The target, an MmcB family DNA repair protein from Bacteroidota, presents a site that mixes oily and charged chemistry. Aromatic and aliphatic side chains lie among lysines, arginine and glutamates, so a binder has to cover the former without stranding the latter away from water. Ours is a helical minibinder of 88 residues. All structures and effects here come from a prediction model, and real binding may differ.

Target sequence: MFETELDMSLKFEQYLKANFGSTFIKECQGLFGVPDFLFYVKQKKETSVIAFELKLKNWQRAAKQAFRYKMFSNTSYVVLPEATVGNALANIELFQKYNIGLAKFDMNGSFAILFKPKPTLPYSEELNKKVLSSVDFSRKRTRNAGVFFD

Starting binder, our first lead: SERIERRKERILIATLQGVMSYDKANLPASTRREIARAIRALMRVVNRVIRLLERLVRRYAGDPEFVEFLESLISALEYFDGLLAFAI

Predicted complex (target, then binder):
Amino acid sequence: MFETELDMSLKFEQYLKANFGSTFIKECQGLFGVPDFLFYVKQKKETSVIAFELKLKNWQRAAKQAFRYKMFSNTSYVVLPEATVGNALANIELFQKYNIGLAKFDMNGSFAILFKPKPTLPYSEELNKKVLSSVDFSRKRTRNAGVFFD
Amino acid sequence: SERIERRKERILIATLQGVMSYDKANLPASTRREIARAIRALMRVVNRVIRLLERLVRRYAGDPEFVEFLESLISALEYFDGLLAFAI
Repeated sequence: MFETELDMSLKFEQYLKANFGSTFIKECQGLFGVPDFLFYVKQKKETSVIAFELKLKNWQRAAKQAFRYKMFSNTSYVVLPEATVGNALANIELFQKYNIGLAKFDMNGSFAILFKPKPTLPYSEELNKKVLSSVDFSRKRTRNAGVFFD
Repeated sequence: SERIERRKERILIATLQGVMSYDKANLPASTRREIARAIRALMRVVNRVIRLLERLVRRYAGDPEFVEFLESLISALEYFDGLLAFAI
């Protein structure tokens, strides 16, 4: 069990780097809410934006924030530790209804997607363009990111 | 007209930021129940409008520009409905 959200966030950052790539921004300001991570996946000529909201326990607050992030992201995920994800799973229909991803992540670096949302166009084209312009990913590639979209 | 619509969108986003950041925990329980009832009533109206627009999409399927407009409006209303649901 993670002791703090900061501990979880640091481990998740290392997990993203090791398994998918370094194409992300932590706690990007000036949007609609502050996602813990924005992860960018370049597919052909388009870039997809994944928002991640990490919480130790409060899945309802995490779902609220993850839904907000659809204003500028193509998909959003709630990420909870294995020890606490069960309450969110008991309410999976809410994640399905609002098309919010659910994943678990533990101290061993084990990550699993429990519900994969369908990608959507962000509500605000302006905020999405702001997000896409904030980091130059032209020389960076992601690995294994198909698990989020397929 | 498009510049006016983009300005209205920015105002709406800023307003939604305030609403989504509001901490209900400081309100009396009866006030929270009244707000929830009002939000649910608004959601019922929003969903009624969505269903109407979906019927119009079917009726005007031969007009792709109008269908595109209707679908973008449905998308915005569905997102708004979700924000309302999370505000309860």

## Mutant 1: L12->A/M20->I/A85->E

In the binder's first helix, L12 has no steady partner, while M20 rests on target K64 and R68. A85, in the third helix, touches target Y98. Predicted affinity is essentially unchanged, so the lead stays. I20 keeps a backbone hydrogen bond to target K64 but loses the packing, and E85 adds contact with target L94. Small gains and losses may cancel.

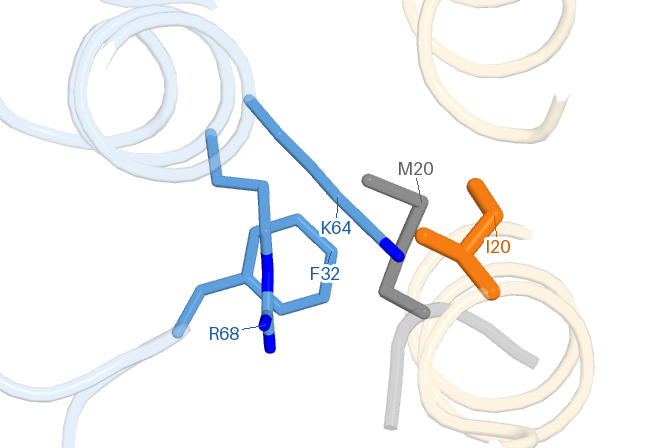
M20->I beside target F32, K64 and R68, with the old side chain gray, the new one orange and the target blue. Here and below, any dashes link polar atoms that lie close in one sampled model; the discussion ignores those that don't recur across predictions.

## Mutant 2: L12->M/I13->E/A85->Y

Alongside positions 12 and 85, this changes I13, which lies against target M71 and L127. The mutant should bind about as well as the lead, by prediction, and is set aside. M12 reaches target Y123, and Y85 reaches target L94. E13 retains isoleucine's partners and hydrogen bonds to target S124, suggesting that this position accepts a polar tip.

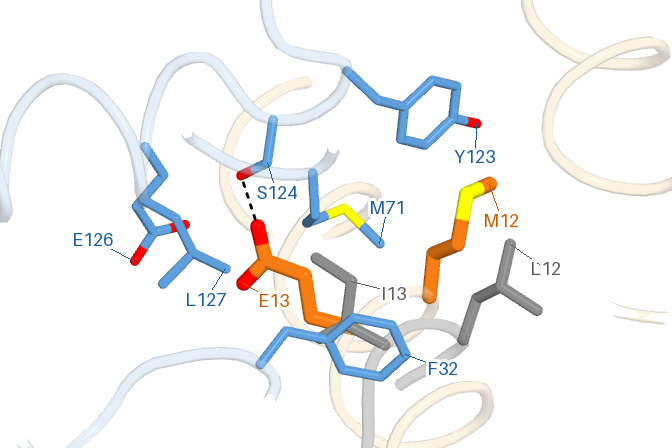
I13->E and L12->M near target M71, Y123, S124 and L127.

## Mutant 3: R10->Y/Y79->K/G82->A

Binder R10 forms a salt bridge with target E126. On the third helix, Y79 nestles among target F67, K70, M71 and Y123 and hydrogen bonds to the target's R68 backbone, while G82 grazes target F67 and Y98. These mutations are expected to reduce affinity sharply, and the model finds no reliable placement. Lysine may be a poor substitute for a ring in that largely nonpolar pocket, though any of the three could contribute.

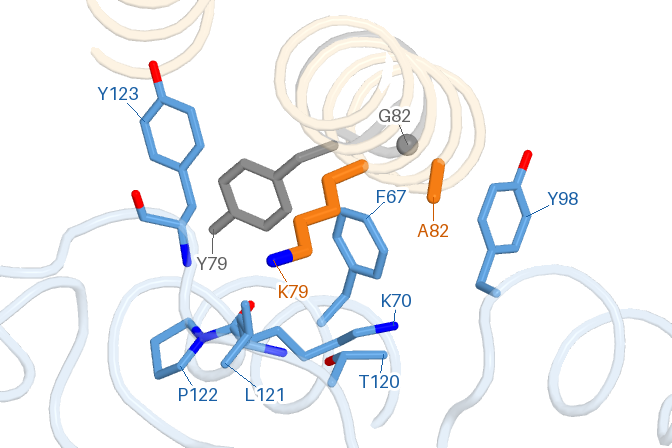
Y79->K and G82->A overlaid on the lead's pose, near target F67, K70, Y98 and Y123.

## Mutant 4: Y79->L/G82->Q/F86->Y

Here Y79 and G82 change together with F86, whose ring sits among target A63, K64, F67, L94, Y98 and I100. Predicted binding is much weaker, with no dependable pose. Leucine cannot make tyrosine's side-chain hydrogen bond, and a hydroxyl at 86 might be awkward to bury.

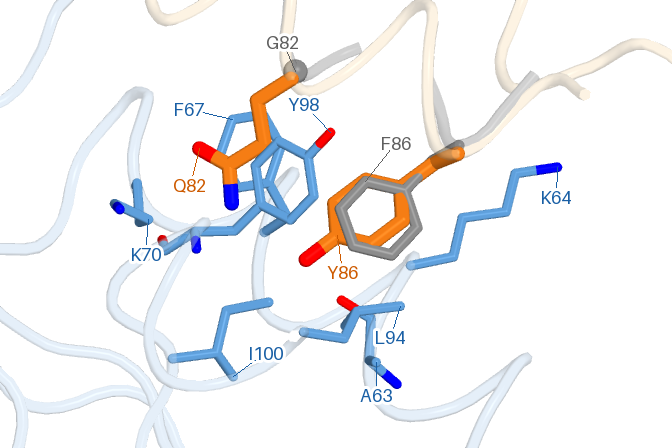
F86->Y and G82->Q overlaid on the lead's pose, among target A63, F67, L94, Y98 and I100.

## Mutant 5: I13->Y/Y79->L/G82->L

A ring replaces I13 against target M71 and L127, and leucines replace Y79 and G82 beside target F67. The mutant is predicted to bind far more weakly and cannot be placed with confidence. Keeping these positions hydrophobic appears insufficient; shape probably matters too.

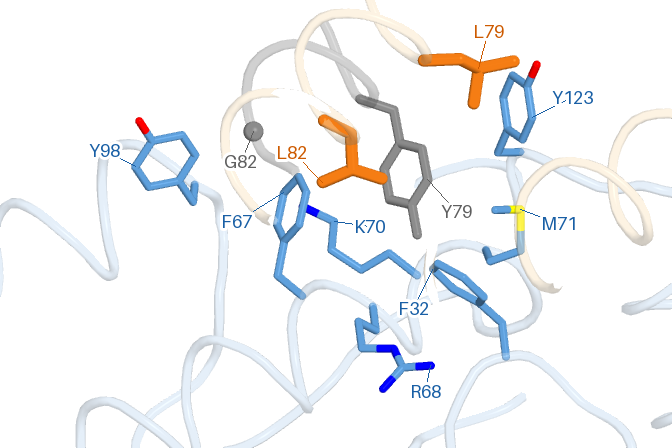
Y79->L and G82->L overlaid on the lead's pose, near target F67, M71, Y98 and Y123.

## Mutant 6: M43->R

M43, on the binder's second helix, makes no consistent contact with the target. The mutation is expected to enhance affinity, and this becomes the current lead. The contacts do not explain why: R43 sits near the like charge of target K97, and binder A85 loses touch with target Y98.

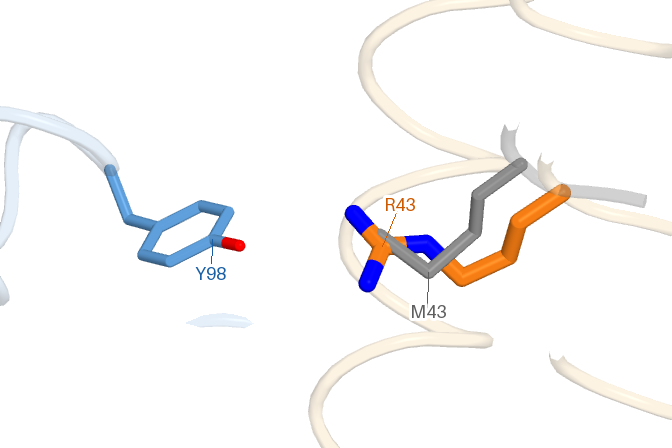
M43->R with target Y98.

## Mutant 7: R10->K/Y79->R/G82->R

Basic residues replace R10, the partner of target E126, and Y79 and G82, both next to target F67. Expected affinity falls steeply, and no convincing complex emerges. Two new arginines close to target R68 and K70 could bring both repulsion and crowding.

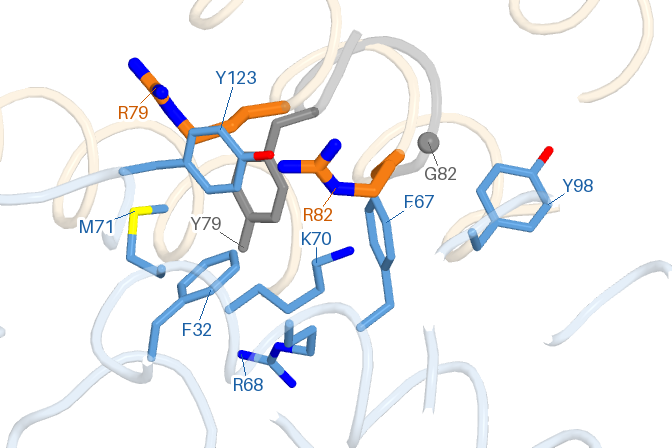
Y79->R and G82->R overlaid on the lead's pose, near target F67, R68, K70 and M71.

## Mutant 8: L16->W/G82->I/F86->S

Binder L16 leans on target F32, G82 skims target F67 and Y98, and F86 fills the neighboring pocket. This combination is predicted to bind much more weakly, without a trustworthy pose. Serine would leave that pocket largely empty, although added bulk at 16 or 82 could also be responsible.

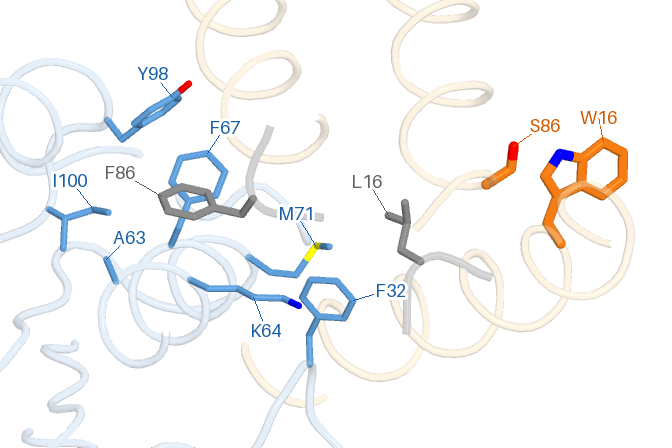
F86->S and L16->W overlaid on the lead's pose, near target F32, F67, Y98 and I100.

## Mutant 9: L16->Q/N26->P/S75->N

L16 touches target F32, the binder's loop residue N26 has no regular partner, and S75 on the third helix just brushes target Y123. The mutant is predicted to bind much more tightly, and all three mutations enter the current lead.

Q16 hydrogen bonds to the backbone of target F32 and lies against target F32, R68 and M71. N75 hydrogen bonds to target Y123. Binder E9 now engages target S124 and the backbone of target E125 and E126, while binder R10 loses its salt bridge and M20 leaves target K64. P26 stays off the interface but might stiffen its loop. The gain may reflect a better seated first helix, with no single mutation separable as the cause.

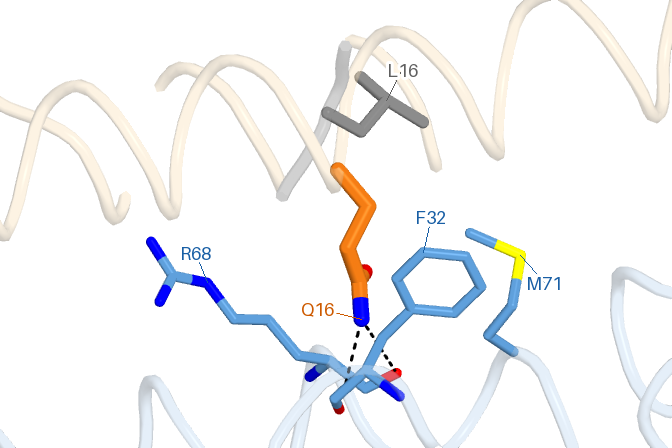
L16->Q beside target F32, R68 and M71.

## Mutant 10: I13->K/Q16->L/M20->I

All three binder residues currently touch target F32; I13 also meets target L127, and Q16 has its hydrogen bond to the target backbone. Together the mutations are expected to enhance affinity, giving a new current lead.

K13 runs along target F32, M71, S124 and L127 and forms a salt bridge with target E126. Lysine plausibly suits this spot because its carbon chain covers nonpolar surface while its tip reaches the acid. L16 keeps glutamine's packing partners, and I20 stays on target F32. The hydrogen bonds from binder positions 16 and 75 disappear, so neither seems essential.

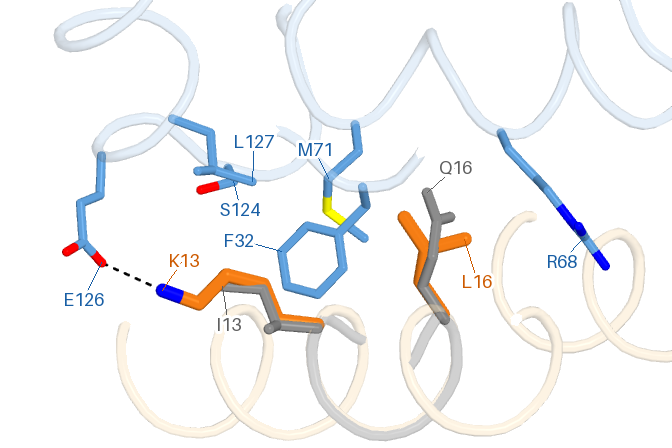
I13->K and Q16->L among target F32, R68, M71, E126 and L127.

## Mutant 11: E9->S/L12->Y/Y79->W

In the current lead, E9 hydrogen bonds to target S124 and the E126 backbone, and L12 rests on target Y123. Y79 hydrogen bonds to the backbone of target R68 and M71. Predicted affinity drops heavily. W79 keeps tyrosine's packing partners but loses those bonds, S9 holds only target S124, and Y12 adds target M71. Larger rings apparently do not compensate for the missing backbone bonds.

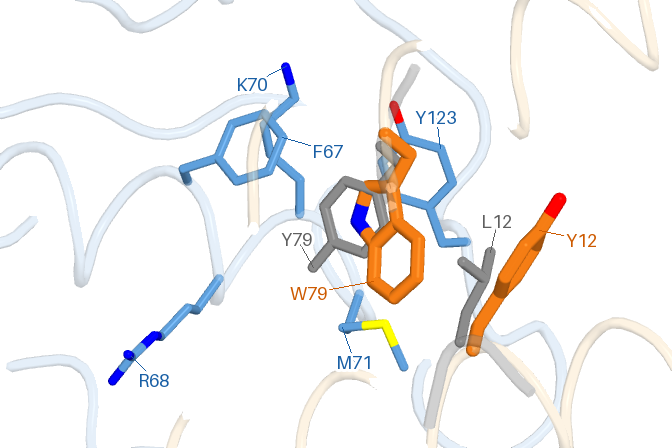
Y79->W and L12->Y near target F67, R68, M71 and Y123.

## Mutant 12: K13->M

This removes the charge that pairs binder K13 with target E126, keeping a chain of similar length. That alone is expected to reduce affinity greatly. M13 has no stable contact, and binder E9 and L12 lose contacts too. The salt bridge probably holds this stretch of helix in place. Earlier designs managed with isoleucine or glutamate here, but they had R10 to pair with target E126.

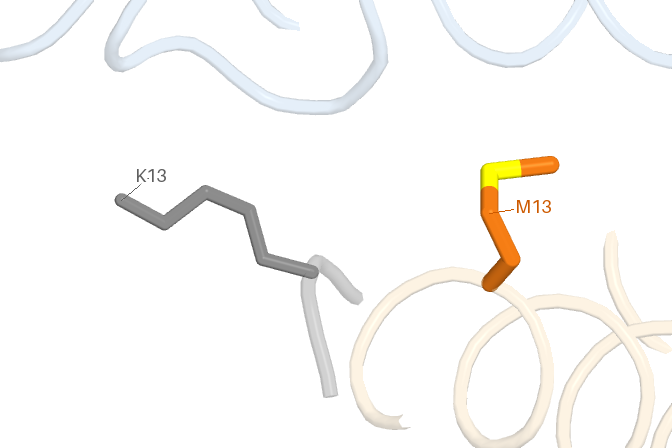
K13->M, with the lead overlaid on the mutant's pose.

## Mutant 13: D23->E

D23, on the binder's first helix, forms salt bridges with target K64 and R68. Lengthening it leaves expected affinity about level, and the lead keeps aspartate. E23 makes both bridges, presumably because these flexible partners accommodate either length.

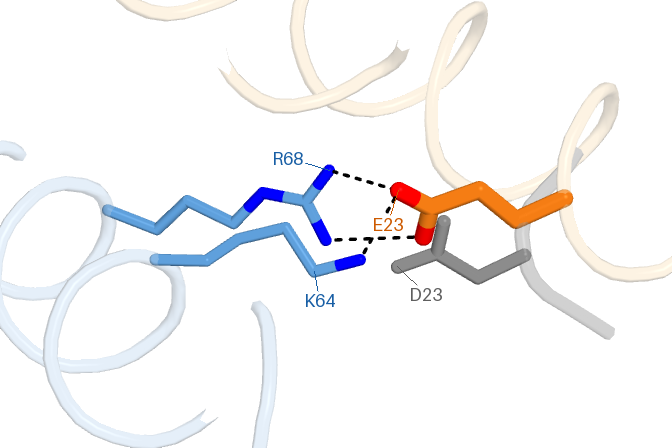
D23->E with target K64 and R68.

## Mutant 14: E9->T/L12->Q/L16->N

E9 grips the target around S124, L12 covers target Y123, and L16 meets target F32, R68 and M71. The prediction is for far weaker binding. The binder shifts, none of the new residues holds a contact, and K13 loses much of its packing. Since glutamine served well at 16, polarity alone is an unlikely explanation there; asparagine may be too short, or the other mutations may dominate.

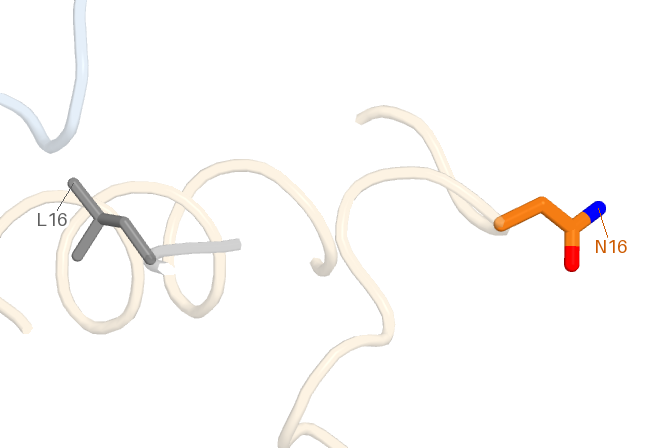
L16->N, with the lead overlaid on the mutant's pose.

## Mutant 15: E78->R

E78, on the binder's third helix, makes only glancing contact with target F67. Reversing its charge has no appreciable effect on predicted affinity, and the lead is retained. R78 is just as peripheral, which likely explains the tolerance.

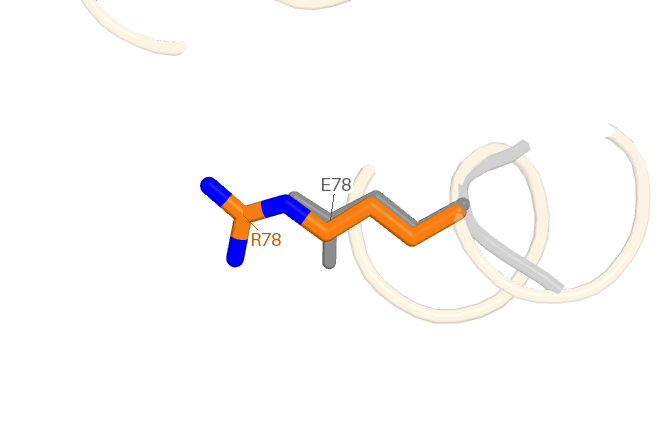
E78->R on the binder.

## Mutant 16: K13->P/L16->K/Q17->D

These three binder residues all lie against target F32, with K13 also bridging to target E126. A large reduction in affinity is expected. The binder moves, all three positions lose their contacts, and E9 lets go as well. Proline probably distorts the helix, while two new charges are ill suited to covering a phenyl ring.

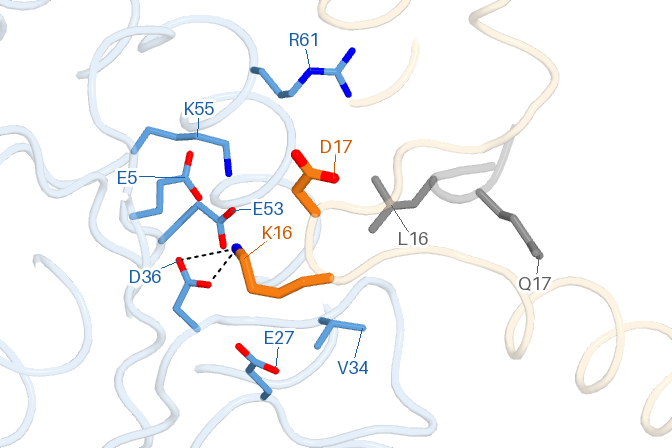
L16->K and Q17->D, with the lead overlaid on the mutant's pose, near target E27, V34, D36 and K55.

## Mutant 17: L12->S/K13->E/G82->P

L12 covers target Y123, K13 pairs with target E126, and G82 lies at the margin of target F67 and Y98. The mutant is predicted to bind far more weakly, and its position is uncertain. Glutamate was tolerated at 13 in mutant 2, but here it removes a salt bridge the lead seems to depend on. Proline may also disrupt the third helix.

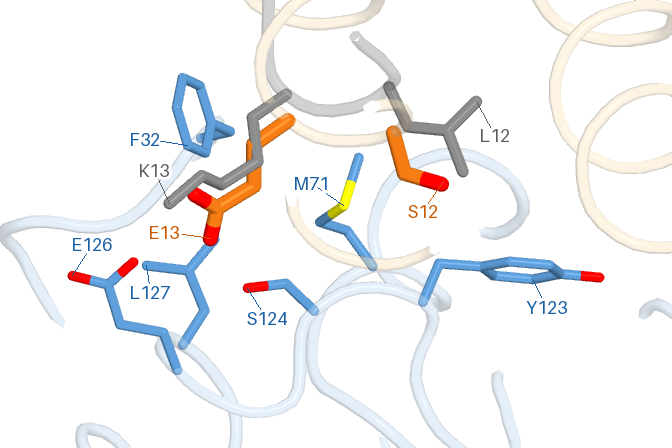
K13->E and L12->S overlaid on the lead's pose, near target Y123, S124, E126 and L127.

## Mutant 18: E78->R/L83->F/F86->H

The peripheral E78 changes along with L83, which touches target F67 and R68, and the pocket-filling F86. Expected affinity is greatly reduced, with no well-defined complex. E78->R was neutral alone, so suspicion falls on extra bulk at 83, a more polar ring at 86, or both.

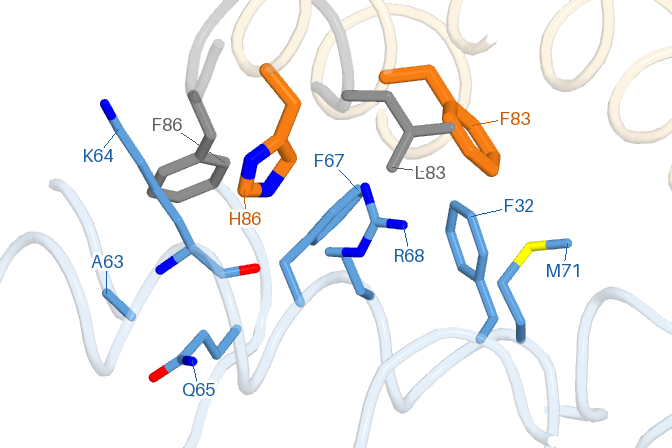
F86->H and L83->F near target A63, K64, F67 and R68.

## What the target asks of a binder

The best design is mutant 10, carrying I13->K/M20->I/N26->P/M43->R/S75->N. It has a confidently modelled interface and is predicted to bind much more tightly than the start.

Final sequence: SERIERRKERILKATLQGVISYDKAPLPASTRREIARAIRALRRVVNRVIRLLERLVRRYAGDPEFVEFLESLINALEYFDGLLAFAI

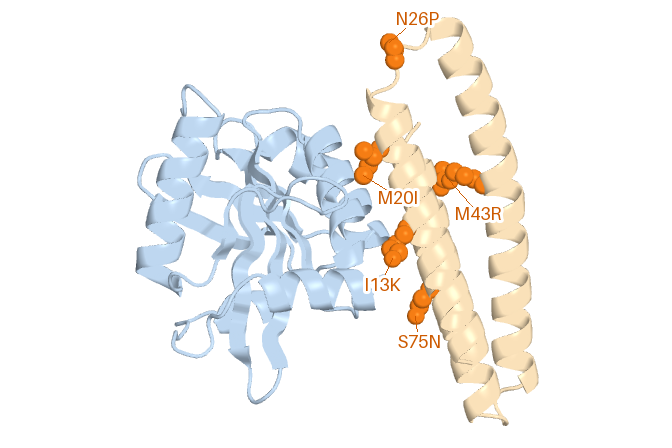
The final complex, with the target pale blue, the binder pale orange and side chains that differ from the start as orange spheres.

The predictions favor two helices sharing the work. On the binder's first helix, L16, Q17 and I20 cover target F32, with glutamine also acceptable at 16, and L12 covers target Y123. Polar anchors flank this patch: E9 hydrogen bonds around target S124, K13 pairs with target E126, and either acid at 23 meets target K64 and R68. K13 has the clearest individual support. Arginine at 43, on the second helix, is also favored, for unclear reasons.

On the third helix, the predictions favor Y79 for both packing and hydrogen bonds to the target backbone, L83 against target F67, and F86 in the pocket lined by target F67, L94, Y98 and I100, with glycine retained at 82. Every mutant altering one of these fared much worse, though none was changed alone. Position 78 tolerates either charge, and enlarging 85 brought no evident benefit. The changes to avoid appear to be removing the charge of K13, shortening the first helix's contact residues, adding proline within a helix, and putting charge or extra bulk against the target's aromatic rings.